Client: My target is the bacterial glutathione S-transferase GST-6.0, with this sequence: MTSSTKTKSDVTLWGAGTARTLRPIWVAEELGLDYTLNAIGPRTGETQTDAFTALTRKQKIPFMQAGAVSLSESLAICRYLQQAFTDGGLAVSHMPHDRAKEDEWCCYIYGELDETSLYVMRRHYDLTDIYGDAPEAVTVCRAYLQRQFAVIDAHLAVRETLLDIGFGLADIMLVSCLDWAVFYGEELPKNIQAYKKRHAARPAFKKAMQINYANLPEVLDGTA

The starting design is a 64-residue minibinder: SLLSLLIRYVPGLDEDDLEKLAEVADDNGYAEAVQFVHKHFPDKKDKRRLISIAMQWHYQFGND

The predicted pose of the binder on its target:
Amino acid sequence: MTSSTKTKSDVTLWGAGTARTLRPIWVAEELGLDYTLNAIGPRTGETQTDAFTALTRKQKIPFMQAGAVSLSESLAICRYLQQAFTDGGLAVSHMPHDRAKEDEWCCYIYGELDETSLYVMRRHYDLTDIYGDAPEAVTVCRAYLQRQFAVIDAHLAVRETLLDIGFGLADIMLVSCLDWAVFYGEELPKNIQAYKKRHAARPAFKKAMQINYANLPEVLDGTA
Amino acid sequence: SLLSLLIRYVPGLDEDDLEKLAEVADDNGYAEAVQFVHKHFPDKKDKRRLISIAMQWHYQFGND
């Protein structure tokens, strides 16, 4: 019974309801951790309370505490969990070459998909009532995102995971961006489609999606 | 059912269109449902709500 065997931890996570908050929740589920989740939302006022601001001046989710360690930034949190709980189901390597290739993929995905493309689309396509219209920027972001998908699709033509060490941090980052892109109506090339379908079938992914989006539609609308 | 959630949370849309969306989601899965929404519902707020409900339904109830 894998669901009854959890790794004890002092991990507390804050944040649910976004593609970025999905990442640490999904990692924690892949690792089978016994963690605490404070499922605060991004536009509920909860990130602006005195209590949360005392934890992080950035006032952003996700955020993590584990013992004396406090971290913001979804990628940093996920890397900490990957390296702190190496007995879990998430691939990790201590070899410099493997770490360098993982860093290369994570920086690429975060910089070129998450920030440069999807987050601009979040502000100026999805949440125009808050951030205003920027249709030309959105058009460029969609085109740029599709160009990166073509590069990634070619890489995945003969690979099930981004790295040879197996399903790991880079895949967490990519799949969360792919879900985000699909939410915005982006089409995925064929190898990426197969890749996403494969990893979306993982029990930990399904559980993380359920947990991360438990408060829909209220969380997504910010009207709860 | 997915249809009942759609009617409950996105009132004022054509129920025939919502029935078609629910059928696509049940027959073809979440990804096809998302494409159907983007093709057939022009308002961004409606799209966001419809897709969010389909996503929640898919992952809470295991639509295979």

What is the site like?

Consultant: It is mostly helical, with nonpolar side chains alongside charged ones. The structures and the effect of each sequence change are computed, not measured. The binder's fourth helix makes most of the contacts: Ile51, Ser52, Met55 and Tyr59 cover a surface that includes target Phe183, Met209 and Leu216, while Lys45 and Arg48 form salt bridges with target Asp129 and Asp126, respectively.

Client: What does p.Gln56Tyr do in that helix?

Consultant: The modelled interface improves, and this mutant becomes the running best. Glutamine hydrogen-bonds to the backbone of target Ala214 and touches Leu216. Tyrosine gives up the bond but lies against both residues and Pro217, suggesting that a ring suits this nonpolar patch. Binder Tyr9 also gains contact with target Asp221.

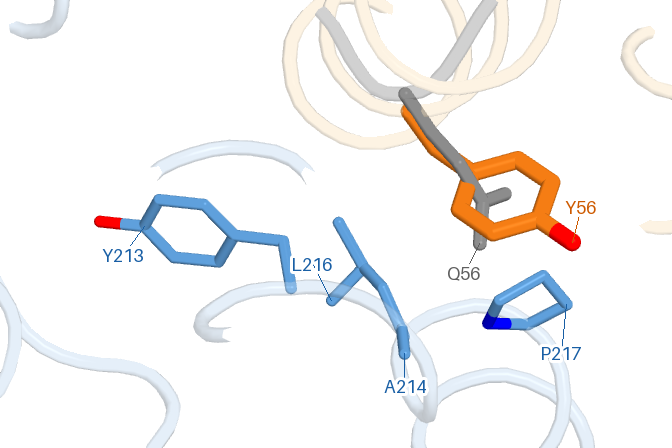
The p.Gln56Tyr substitution, with the old side chain gray, the new one orange, and target Tyr213, Ala214, Leu216 and Pro217 blue. Each close-up shows one of several predicted models, with close polar atoms joined by dashes; the text counts only contacts that most of the models share.

Client: And p.Lys45Tyr, earlier in the same helix?

Consultant: Predicted affinity falls sharply, so lysine stays. It pairs with target Asp129, whereas the mutant cannot be placed reliably on the target, leaving no new contacts to interpret.

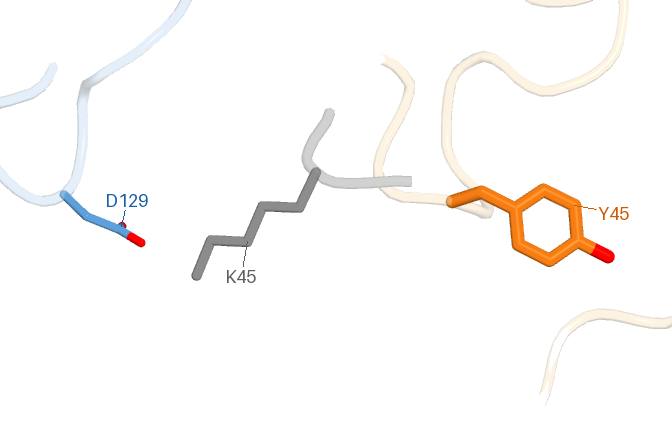
The p.Lys45Tyr mutant laid onto the earlier design's pose, beside target Asp129.

Client: What about p.Lys45Gln?

Consultant: Predicted binding is essentially unchanged, and the running best stands. Glutamine only grazes target Asp129, while the backbone of binder Asp64 gains a hydrogen bond to target Lys206. The salt bridge seems dispensable, so its loss alone probably doesn't explain the tyrosine result.

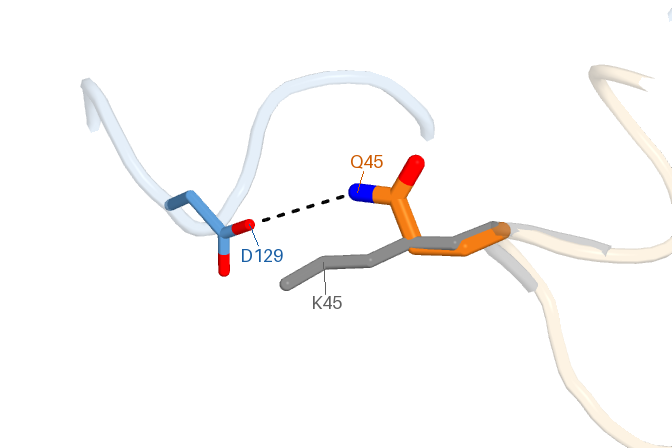
The p.Lys45Gln substitution beside target Asp129.

Client: How does p.Asp64Asn fare, in the binder's terminal loop?

Consultant: The modelled interaction holds level, and the substitution is not kept. Both side chains merely brush target Lys206, so removing the charge appears to matter little.

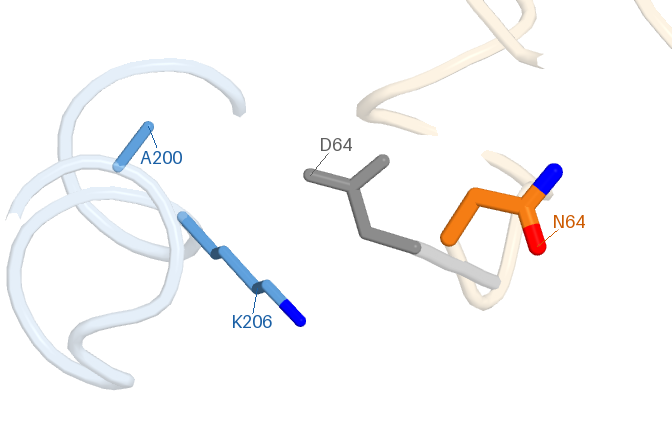
A view of p.Asp64Asn with target Ala200 and Lys206.

Client: And p.Asp64Tyr at the same position?

Consultant: This mutant is a better predicted binder and becomes the running best. Tyrosine settles against target Ala200, Phe205 and Lys206, and its backbone hydrogen-bonds to that lysine. The ring plausibly anchors the tail on a surface the shorter side chains miss. Binder Tyr59 also gains a hydrogen bond to target Asp179, though binder Tyr9 and Met55 lose contact with target Asp221 and Met209, respectively.

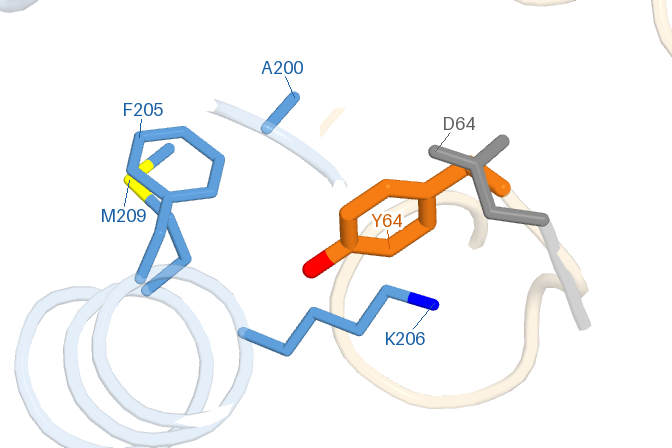
The p.Asp64Tyr substitution with target Ala200, Phe205, Lys206 and Met209.

Client: Back in the fourth helix, what comes of p.Lys47Met?

Consultant: Predicted affinity hardly moves, so lysine remains. Methionine rests against target Tyr125, which lysine scarcely reaches, but the added contact brings no evident benefit.

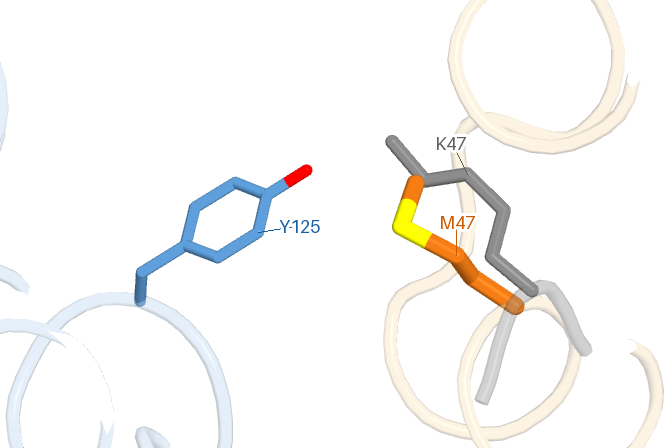
A close-up of p.Lys47Met and target Tyr125.

Client: What happens with p.Gln60Lys, late in that helix?

Consultant: The modelled interface deteriorates greatly, and glutamine is retained. Glutamine lies against target Gln210 and hydrogen-bonds to its backbone, while lysine hardly meets it. Binder Gln35 and His38 also lose hydrogen bonds, to target Gly185 and Tyr125. A new salt bridge between binder Arg8 and target Asp221 apparently cannot compensate.

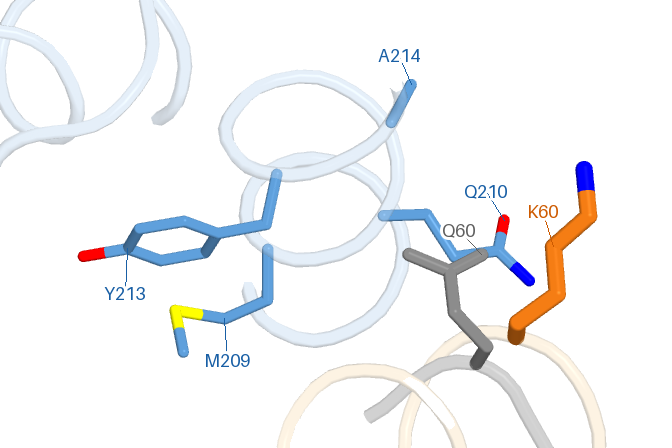
The p.Gln60Lys substitution with target Met209, Gln210, Tyr213 and Ala214.

Client: And next door, p.Tyr59Asn?

Consultant: It gives a much poorer predicted binder and is dropped. Tyrosine contacts target Phe205 and Met209 and hydrogen-bonds to Asp179. Asparagine keeps only the Met209 contact, probably being too short to span both the nonpolar surface and the carboxylate.

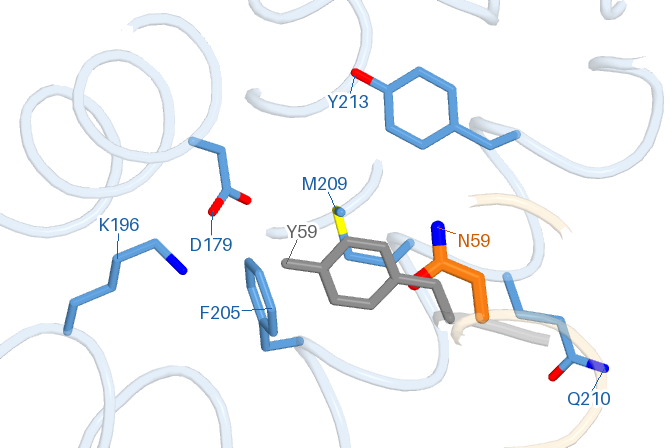
A view of p.Tyr59Asn with target residues including Asp179, Phe205 and Met209.

Client: What is the effect of p.Gln60Gly?

Consultant: The modelled interaction gets far weaker, so the running best is unchanged. Without a side chain, the hydrogen bond to target Gln210 disappears, and binder Tyr64 loses its hold on target Ala200 and Phe205. Glycine may also loosen the helix that positions the tail.

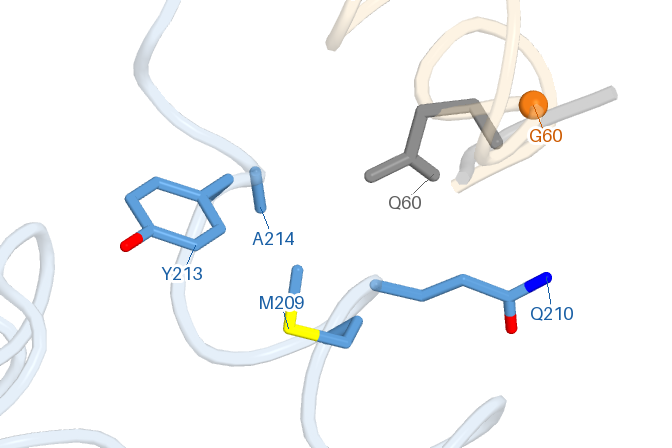
The p.Gln60Gly substitution near target Met209, Gln210, Tyr213 and Ala214.

Client: How about p.Tyr64Phe, which removes a hydroxyl?

Consultant: Predicted affinity falls, and tyrosine stays. Phenylalanine still touches target Lys206 but loses the backbone hydrogen bond and the contacts with Ala200 and Phe205. The hydroxyl may help seat the ring, although it has no evident bonding partner.

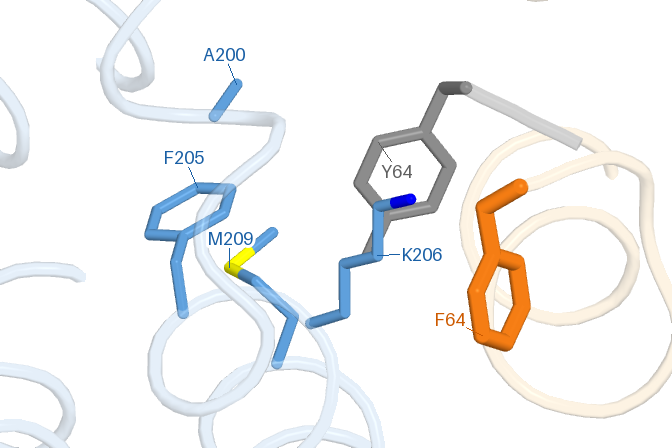
A close-up of p.Tyr64Phe with target Ala200, Phe205, Lys206 and Met209.

Client: And the same exchange in the helix, p.Tyr56Phe?

Consultant: That mutant is a poorer predicted binder and is set aside. The ring keeps target Ala214 and Leu216 but no longer reaches Pro217. Binder Tyr59 loses its bond to target Asp179, and binder Tyr64 loses some packing, which suggests a shift that spreads along the interface.

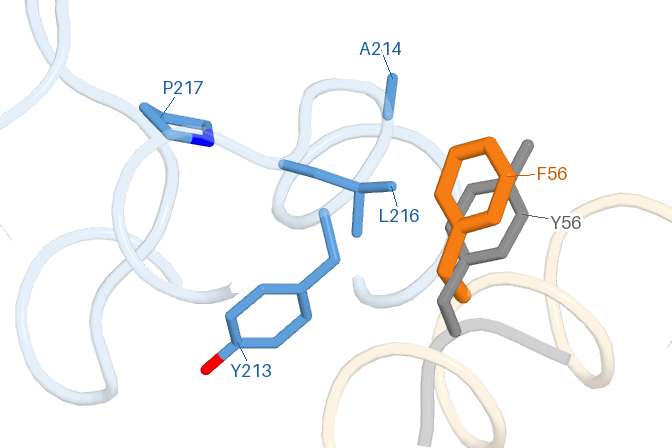
The p.Tyr56Phe substitution with target Tyr213, Ala214, Leu216 and Pro217.

Client: What does p.Lys45His do?

Consultant: The modelled interaction gets stronger, making this the running best. A hydrogen bond to target Asp129 replaces the salt bridge. Binder Tyr9 regains target Asp221, while binder Lys44 loses its bond to the backbone of target Tyr125. Histidine may offer a bonding geometry that glutamine lacks, without tyrosine's bulk, though those mutants come from an earlier design.

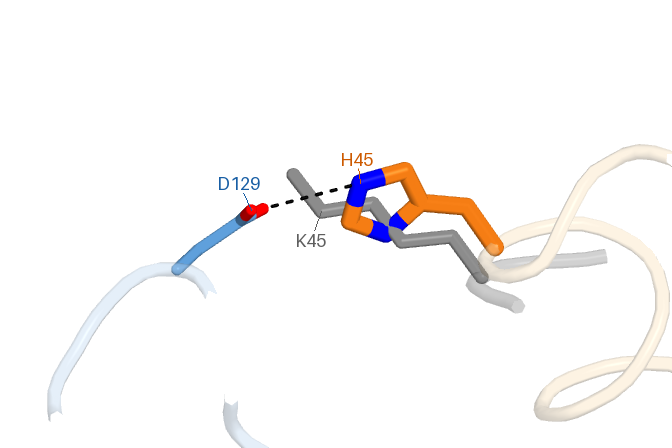
A view of p.Lys45His beside target Asp129.

Client: What if p.Tyr64Asp now restores the original tail?

Consultant: Predicted affinity falls steeply, so tyrosine is kept. Aspartate finds no lasting partner, giving up target Ala200, Phe205 and Lys206, and binder Tyr59 loses its bond to target Asp179. Gains at binder Arg8, Val34 and His38 seem unable to replace the anchored tail.

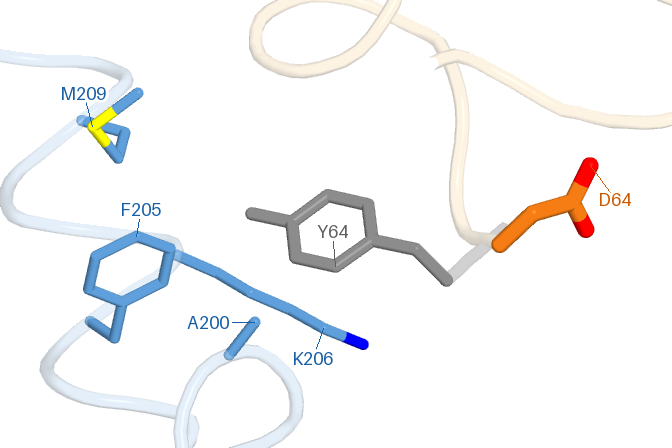
The p.Tyr64Asp substitution with target Ala200, Phe205, Lys206 and Met209.

Client: And p.Ile51Val, midway along the fourth helix?

Consultant: The modelled interface deteriorates, and isoleucine remains. Both residues touch target Phe183, so the contacts don't explain the difference. The smaller valine may simply cover that ring less fully.

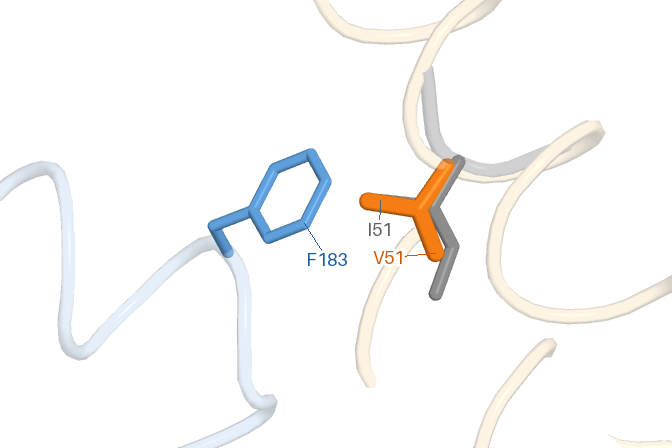
A close-up of p.Ile51Val and target Phe183.

Client: How does p.Gln60Phe turn out?

Consultant: The modelled interaction gets weaker, so glutamine stays. Phenylalanine touches target Gln210, Tyr213 and Ala214, but its ring cannot make glutamine's hydrogen bond, and binder Tyr56 loses contact with target Ala214. Together with the lysine and glycine mutants, this suggests the bond matters more here than broader packing.

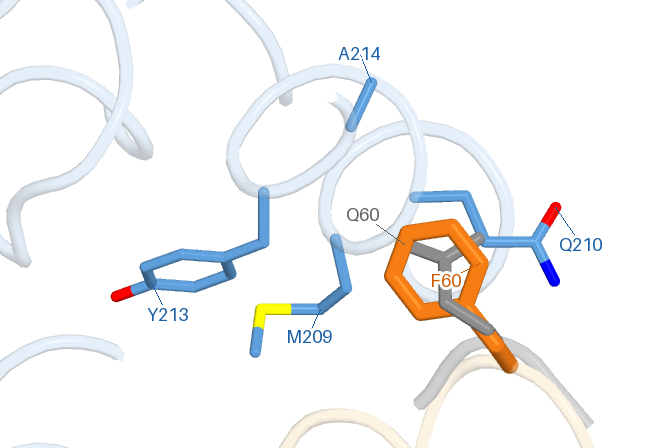
The p.Gln60Phe substitution with target Met209, Gln210, Tyr213 and Ala214.

Client: Which design is best overall?

Consultant: It is p.Lys45His+p.Gln56Tyr+p.Asp64Tyr, a far better predicted binder than the start, with a confidently modelled interface. Its sequence is: SLLSLLIRYVPGLDEDDLEKLAEVADDNGYAEAVQFVHKHFPDKHDKRRLISIAMYWHYQFGNY

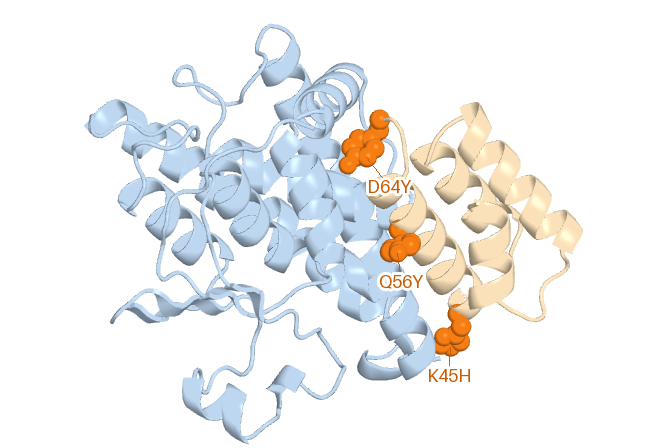
The whole final complex, with the target pale blue, the binder pale orange, and side chains that differ from the start as orange spheres.

Client: So what does this target want from a binder?

Consultant: The predictions favor an interface carried by the fourth helix and its tail. They prefer tyrosine, even over phenylalanine, at binder position 56, against target Ala214, Leu216 and Pro217, and at position 64, against target Ala200, Phe205 and Lys206. They also favor keeping binder Tyr59, which combines packing with hydrogen bonds to target Asp179 and Lys196, and binder Ile51 over target Phe183.

At the polar positions, they favor well-placed hydrogen bonds: binder His45 to target Asp129, and binder Gln60 to the backbone of target Gln210. They argue against tyrosine at binder position 45, the smaller valine at 51 or asparagine at 59, a short polar residue at 64, and lysine, glycine or phenylalanine at 60.